# Shaping an antibody against a Paracoccus DUF2285 protein

An arginine one residue from the end of the chain marks the binding site on this target, a DUF2285 domain-containing protein from Paracoccus. It sits in a flexible-looking tail beside helices bearing both leucines and charged side chains. The binder is an antibody Fv, with a heavy and a light chain. All structures here are computed, and each verdict on binding is a prediction drawn from a modelled interface, not a measurement.

Target sequence: MQRLPLIENREPAMAREFQDQPPAGDEPTSYDKEQLTLYLRLLDADRDGAGWQEAFEIIFGIDPSEHPERAEKVFTSHLDRAKWLASSGYLELLIAGRG

Starting design: VH: QVQLPESGPRLVKPSETLSLTCSVSGESVDYHGVIWTWIRQHPGKGLEWIGNIFFSGRTHYSPSLKTRLTISIDTSKNQFYLRLNSATAADTAVYYCAREDLDYSTNIVPPIGMPVWGQGTTVTVSS VL: DIVMTQSPLSLPVTPGEPASISCRSSQSLLDDNGITLLDWYLQKPGQSPQLLIYLASNRASGVPDRFSGSGSGTYFTLKISRVEAEDVGVYYCMQALQYPSTFGQGTKVEIK

A model of the two together, with the target as the first chain:
Amino acid sequence: MQRLPLIENREPAMAREFQDQPPAGDEPTSYDKEQLTLYLRLLDADRDGAGWQEAFEIIFGIDPSEHPERAEKVFTSHLDRAKWLASSGYLELLIAGRG
Amino acid sequence: QVQLPESGPRLVKPSETLSLTCSVSGESVDYHGVIWTWIRQHPGKGLEWIGNIFFSGRTHYSPSLKTRLTISIDTSKNQFYLRLNSATAADTAVYYCAREDLDYSTNIVPPIGMPVWGQGTTVTVSS
Amino acid sequence: DIVMTQSPLSLPVTPGEPASISCRSSQSLLDDNGITLLDWYLQKPGQSPQLLIYLASNRASGVPDRFSGSGSGTYFTLKISRVEAEDVGVYYCMQALQYPSTFGQGTKVEIK
Repeated sequence: MQRLPLIENREPAMAREFQDQPPAGDEPTSYDKEQLTLYLRLLDADRDGAGWQEAFEIIFGIDPSEHPERAEKVFTSHLDRAKWLASSGYLELLIAGRG
Repeated sequence: QVQLPESGPRLVKPSETLSLTCSVSGESVDYHGVIWTWIRQHPGKGLEWIGNIFFSGRTHYSPSLKTRLTISIDTSKNQFYLRLNSATAADTAVYYCAREDLDYSTNIVPPIGMPVWGQGTTVTVSS
Repeated sequence: DIVMTQSPLSLPVTPGEPASISCRSSQSLLDDNGITLLDWYLQKPGQSPQLLIYLASNRASGVPDRFSGSGSGTYFTLKISRVEAEDVGVYYCMQALQYPSTFGQGTKVEIK
């Protein structure tokens, strides 16, 4: 059973509303800006090799076992968006006030 | 506990390339909540920020050094690097690597300073 | 580039007494999100710099509560409520609002 050690040292608020998948597009959206912390945590969990169910519960704050197919789609779509934001260079523009 | 030892040649001849390595221990160099940074300090002078690199490989360089400076990351060795081409005596300094942290407590995710520094390595550029 | 100007550049102190260092920026360090991107570092003799204060007023982990930061806009203050002998060194403010990040010239604190 893998843990998310960086997340365990911080207790951010996870009461934000999220969609089943992020809006698509070739540019960052207002949704992406609102979910910036979630994307960063997903990327760290993925790099650490965390199981998606444990990562989902910690990051989204919802028990995945009630709706596991929906939870997995939420997890995967947000991780895919986070990876695209990171590889495109847009994630850095959203992170810092140096913009 | 995270440590950032710097290493590389202590003496560099003018016109040659100054090359330094920061070896990251205690965490992975590709964590997304941090930014890897190089700072230098000329003899008897203050601190100068010279550049950084994000986990994505994107870099930012001090404008005064931008044409000669390359910062890179090697995730397989858990290291990041400084290359400064065409060295001159003005590049003589103590060089530090540092980790800049990002605050995940809000969606703003601001930089919150550099809590982790290497011990510094002195590089002299001289004939 | 944002110019950071510290005052005083040299600060002789007596242990047990308060000390105050100021830092002025050539433009506001407040970003569009209401965050003030000003940090303070201490470089003790023969050591690497260490983070003291981030975002103008937050103490870094392990930093004693005798250190405090305040200020906004273009003017910032680091205070030591009771100086101890271990507090000697050079103090730097740094802005992280714009690239390149820039430091003040430093304030050398020493026992008189």

Residues are numbered sequentially along each chain, not by an antibody convention. At the start, the first heavy-chain binding loop, CDR-H1, faces target D44 and R47, and CDR-H2 faces target L91 and E92. CDR-H3 reaches the helix around target L40 and, with the light chain's CDR-L3, meets the tail arginine, target R98.

## Round 1

Heavy S28→E, heavy P111→Q and light L97→N are together predicted to leave binding about the same. In CDR-H1, the glutamate forms a salt bridge with target R47 but also approaches the like-charged target D48. In CDR-H3, the glutamine packs against target I95 and hydrogen-bonds to R98, while heavy Y104 loses its hydrogen bond to target D44. Light 97 remains marginal. Gains and costs may cancel, and the starting design stays.

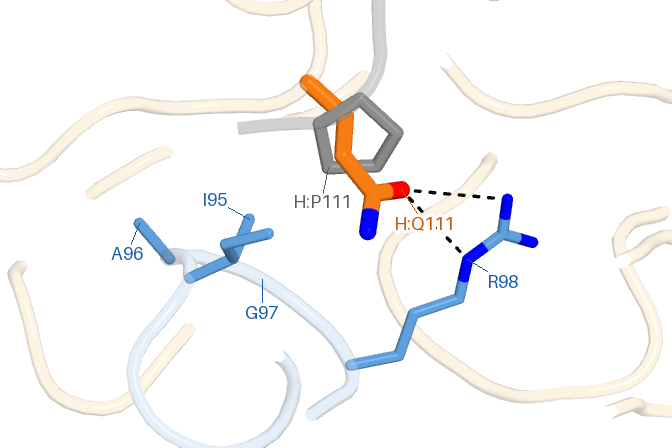
Heavy P111→Q beside target I95 to R98, with the old side chain gray, the new one orange and target residues blue. Here and below, any dashes link polar atoms that lie close in one sampled model; the description keeps to bonds found in a majority of the models.

## Round 2

The combination of heavy T106→D, light A96→S and light S101→D is predicted to improve binding. Light 101, in CDR-L3, trades a hydrogen bond to target R98 for a salt bridge, a natural pairing of carboxylate and arginine. Heavy 106, in CDR-H3, gains a backbone hydrogen bond to target T37, although light 96 loses its backbone bond to target R98. The new charge pair is a plausible cause, but it is not tested alone. All three substitutions are carried forward.

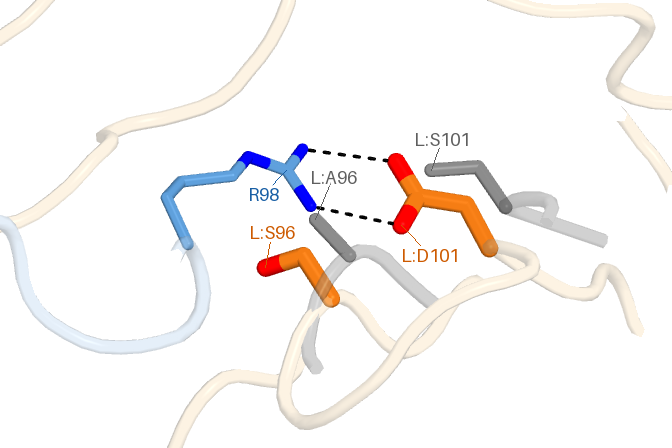
Light A96→S and light S101→D near target R98.

## Round 3

Heavy S28→Q and heavy I35→L, both in CDR-H1, are predicted to impair binding. Glutamine hydrogen-bonds to target R47, as serine does in the best design so far, and leucine only grazes target R98, like the isoleucine it replaces. These similar contacts do not explain the decline. Neither substitution is kept.

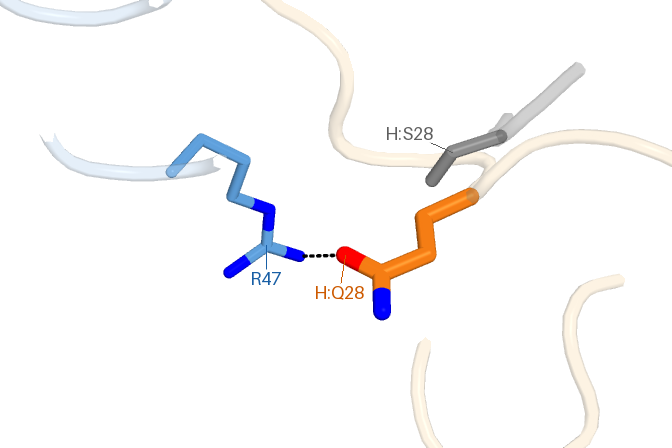
Heavy S28→Q next to target R47.

## Round 4

With heavy Y31→L, light L97→Y and light D101→T, the changes are predicted to impair binding. The smaller leucine in CDR-H1 gives up the tyrosine's packing against target R3 and D44, and threonine reduces the salt bridge with target R98 to a neutral hydrogen bond. Light Y97 gains a backbone bond to that arginine, but the losses apparently outweigh it, and the set is dropped.

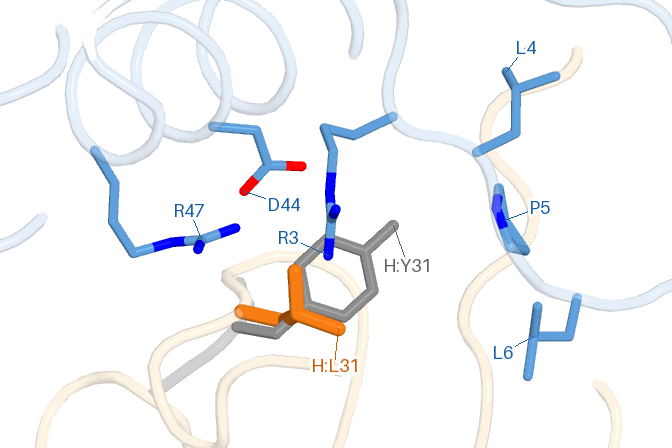
Heavy Y31→L among target R3, D44, R47 and neighboring residues.

## Round 5

Pairing heavy R58→K with heavy P110→T is predicted to improve binding greatly. In CDR-H2, lysine rests against target G89 and surrenders the arginine's salt bridge with target E92. In CDR-H3, threonine packs against target I7 and hydrogen-bonds to R10, where proline hardly touched the target. Heavy H32 also gains packing and a hydrogen bond at target L40. The threonine's hydroxyl, and a backbone freed from the proline ring, may help the loop settle, though the two effects cannot be separated from the lysine's. This becomes the best design so far.

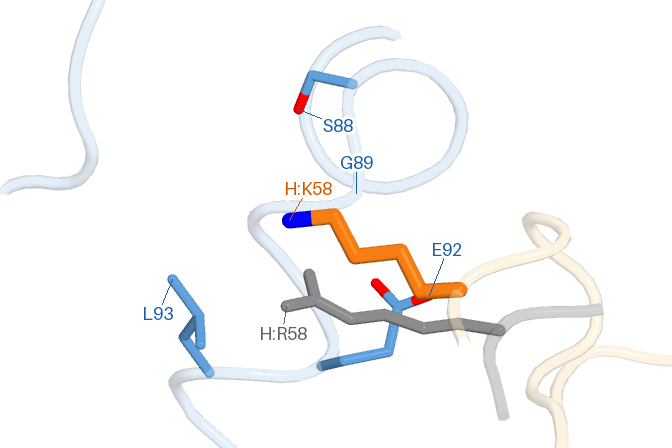
Heavy R58→K beside target S88, G89, E92 and L93.

## Round 6

Heavy H32→W and heavy S105→M are predicted to impair binding severely. The CDR-H1 histidine lies against target L40, L43, D44 and R47, hydrogen-bonding to D44 and the backbone of L40. Tryptophan keeps the D44 bond but loses the backbone bond and some packing. In CDR-H3, position 105 loses its backbone bond to target A13, and the binder shifts on the target. The larger ring may fit poorly here; the pair is discarded.

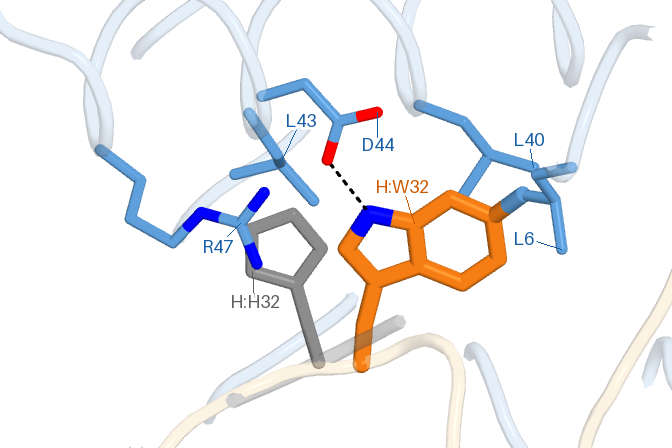
Heavy H32→W facing target L40, L43, D44 and R47.

## Round 7

Two arginines, heavy S105→R and light I35→R, are predicted to impair binding. Heavy R105 reaches target L4, E8 and R41, but also brings its positive charge close to target R10. Light R35, in CDR-L1, makes no steady contact, and heavy T110 loses its hydrogen bond to target R10. Repulsion may outweigh the added contacts, and neither arginine stays.

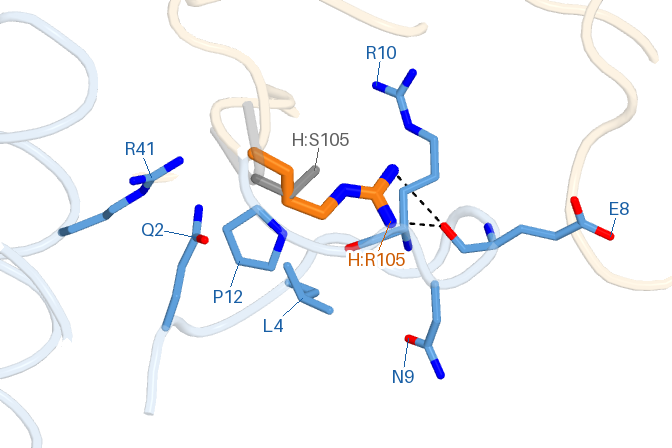
Heavy S105→R among target L4, E8, R10 and R41.

## Round 8

Heavy K58→H with heavy D106→Q leaves predicted binding essentially unchanged. Histidine packs against target E92 instead of G89. Glutamine gives up the salt bridge that D106 makes with target R10 in the best design so far, but packs against that arginine and hydrogen-bonds to the backbone of target E11. Both positions seem to accept other polar side chains, at least jointly. K58 and D106 remain.

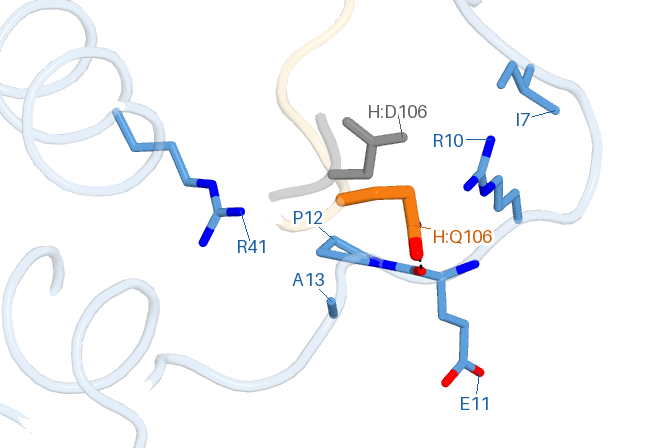
Heavy D106→Q near target R10, E11 and R41.

## Round 9

Heavy S56→Y, light N58→Y and light L97→Q are predicted to impair binding sharply. In CDR-H2, serine's hydrogen bond to target E92 gives way to a bond with its backbone and packing against L91. In CDR-L2, tyrosine still touches target I7 but loses the asparagine's packing and hydrogen bond at target E8. Light 97 stays peripheral. Large rings may suit these small polar positions poorly, and the set is rejected.

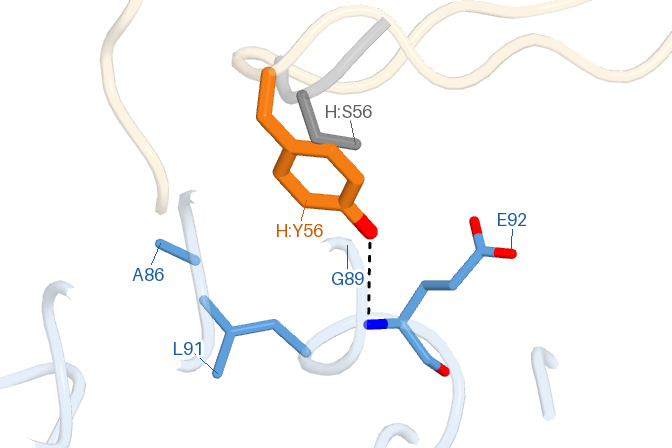
Heavy S56→Y beside target A86, G89, L91 and E92.

## Round 10

Together, heavy S28→K, heavy H32→Y and light Y99→F are predicted to impair binding greatly. Heavy Y32 packs against target L43 and A86 but makes neither of the histidine's hydrogen bonds. Heavy K28 only brushes target R47, and light F99, in CDR-L3, still lies against target R98. Position 32 shows the clearest change and is the likeliest cause. Nothing is carried forward.

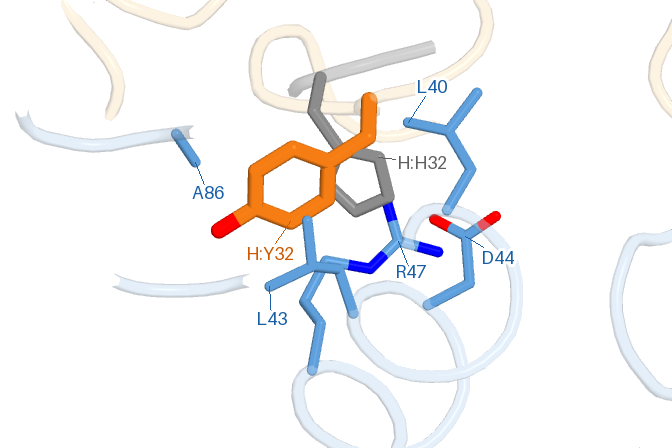
Heavy H32→Y with target L40, L43, D44, R47 and A86.

## Round 11

Heavy F54→I, light L55→V and light Y99→D are predicted to impair binding. Each removes packing: heavy 54 in CDR-H2 against target E92 and R98, light 55 in CDR-L2 against target I7, and light 99 against target R98. The aspartate finds no salt bridge, a reminder that opposite charge helps only when well placed. Shorter side chains probably fail to reach, and the originals stay.

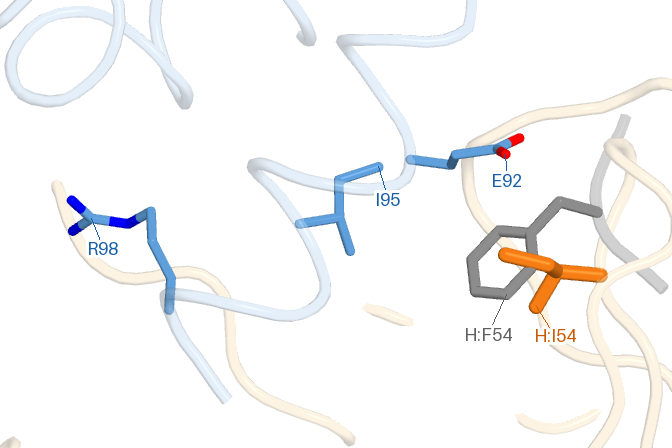
Heavy F54→I near target E92, I95 and R98.

## Round 12

The set heavy I112→F, light I35→Q and light D101→Y is predicted to impair binding. None of the new side chains holds a steady target contact. CDR-H3 loses the isoleucine's packing against target L6 and I7, light 101 loses its salt bridge with target R98, and the binder moves. Either loss could contribute, and the set is dropped.

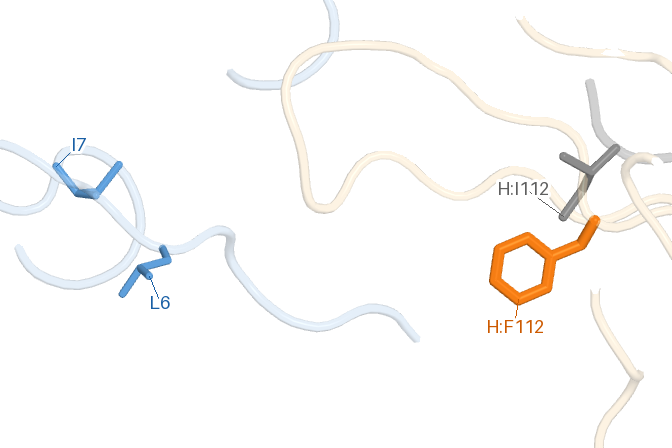
Heavy I112→F beside target L6 and I7.

## Round 13

Heavy H32→F and heavy F54→N are predicted to impair binding markedly. Phenylalanine still packs against target L40, L43 and D44, but its ring cannot make the histidine's hydrogen bonds. Heavy N54 leaves target R98 and scarcely touches E92. Tryptophan, tyrosine and phenylalanine at heavy 32 all lose the bond to the target L40 backbone, suggesting that the compact polar ring matters, though none is tested alone. The pair is rejected.

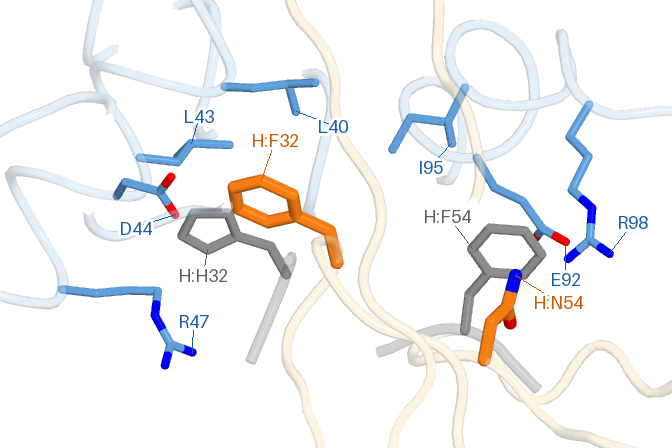
Heavy H32→F and heavy F54→N with target L40, L43, D44, R47, E92, I95 and R98.

## Round 14

Two conservative substitutions, heavy V34→A and light Y99→F, are predicted to impair binding. Heavy 34, in CDR-H1, has no steady target contact either way. Light F99 loses its packing against target R98, as does heavy F54, and heavy E100 loses its salt bridge there. Phenylalanine kept that packing in round 10, so the missing hydroxyl is an incomplete explanation; the valine may help support its loop. Neither change is retained.

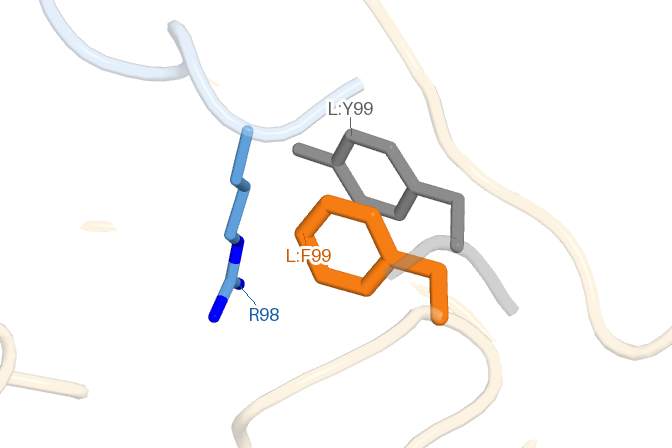
Light Y99→F next to target R98.

## Round 15

Heavy V109→W with light D101→Q is predicted to impair binding severely. The variant yields no reliable bound arrangement, so its contacts are unknown. The CDR-H3 valine nestles among target L36, L40 and I95, with a backbone bond to A96, and tryptophan may be too large for that space. Glutamine also removes the charge that pairs with target R98. Both are discarded.

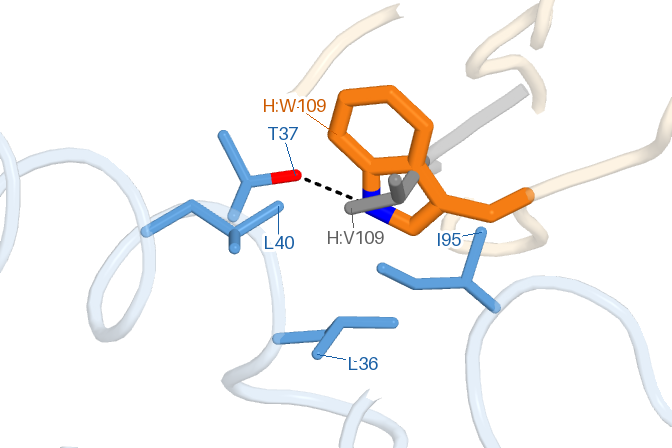
Heavy V109→W with target L36, T37, L40 and I95.

## Round 16

Heavy V29→I, light L37→F and light L97→Y are predicted to improve binding. In CDR-L1, phenylalanine packs against target A96 and G97, which leucine only grazed; such small residues leave room for a flat ring. Light Y97 forms backbone bonds with target R98 and G99, while heavy I29, in CDR-H1, makes no steady contact. A closer hold on the tail may outweigh the lost salt bridge between heavy D30 and target R47. Y97 also appears in the unsuccessful round 4, so context matters. All three are carried forward.

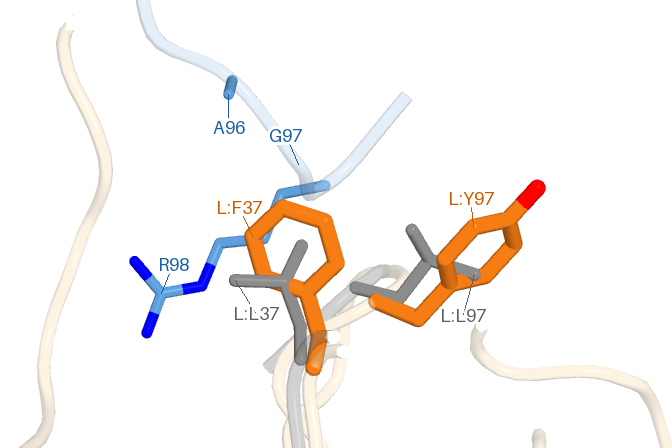
Light L37→F and light L97→Y along target A96, G97 and R98.

## Round 17

Three CDR-H3 substitutions, heavy V109→K, P111→Y and I112→M, are predicted to impair binding greatly. No dependable model of the complex emerges. Lysine would put a long, charged side chain into the valine's hydrophobic niche, and tyrosine would replace a proline that packs against target I95. Heavy 112 has no steady contact to lose at this stage. As in round 15, a poor fit at heavy 109 is plausible but not isolated. The set is rejected.

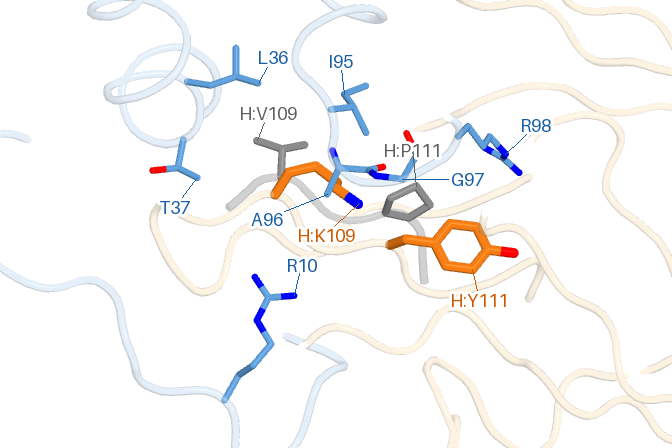
Heavy V109→K and heavy P111→Y laid onto the earlier design's pose, near target L36, T37 and I95 to R98.

## Round 18

Heavy N107→S, heavy I112→V and light Y99→R are predicted to impair binding. In CDR-H3, the shorter serine loses the asparagine's packing against target R16, and position 112 remains out of contact. Light R99 no longer touches target R98, perhaps because the arginines repel. The binder shifts, and heavy E100 loses its salt bridge with target R98. These substitutions are not kept.

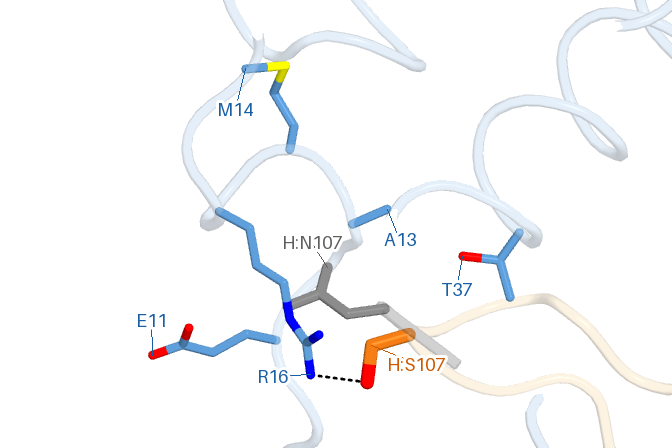
Heavy N107→S near target E11, A13, M14, R16 and T37.

## The resulting design

The best design overall comes from round 16. It carries heavy V29→I, R58→K, T106→D and P110→T, with light L37→F, A96→S, L97→Y and S101→D. Its interface is modelled with confidence, and it is predicted to bind far better than the start.

Final design: VH: QVQLPESGPRLVKPSETLSLTCSVSGESIDYHGVIWTWIRQHPGKGLEWIGNIFFSGKTHYSPSLKTRLTISIDTSKNQFYLRLNSATAADTAVYYCAREDLDYSDNIVTPIGMPVWGQGTTVTVSS VL: DIVMTQSPLSLPVTPGEPASISCRSSQSLLDDNGITFLDWYLQKPGQSPQLLIYLASNRASGVPDRFSGSGSGTYFTLKISRVEAEDVGVYYCMQSYQYPDTFGQGTKVEIK

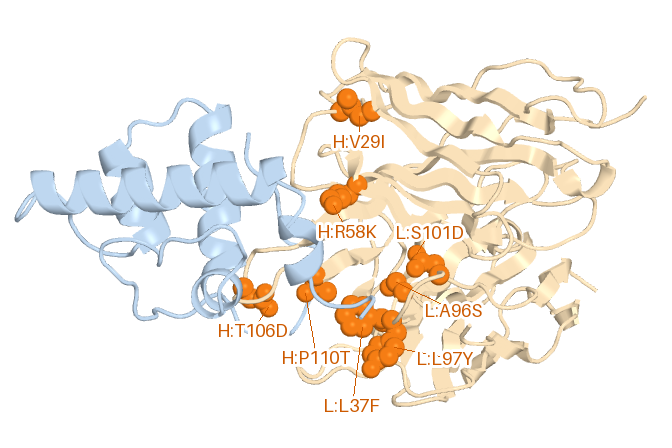
The whole final complex, with the target pale blue, the binder pale orange and side chains that differ from the start as orange spheres.

## What this target wants from a binder

Because every round combines substitutions, preferences at single positions are inferences. The predictions favor surrounding target R98 with acids at heavy 100 and light 101 and a tyrosine at light 99. Aromatic residues at light 37 and 97 accompany a closer fit along the rest of the tail, the first through packing and the second through backbone bonds.

On the helical face, they favor histidine at heavy 32, hydrogen-bonded to target D44 and the L40 backbone, with heavy Y104 also engaging D44. A compact hydrophobic valine suits heavy 109, among target L36, L40 and I95, and phenylalanine suits heavy 54, against target E92 and I95. The largest predicted gain comes with lysine at heavy 58 and threonine at heavy 110.

The predictions disfavor larger rings at heavy 32, bulk or charge at heavy 109, smaller side chains at heavy 54, neutral replacements for light D101, and new positive charges beside target R10 or R98.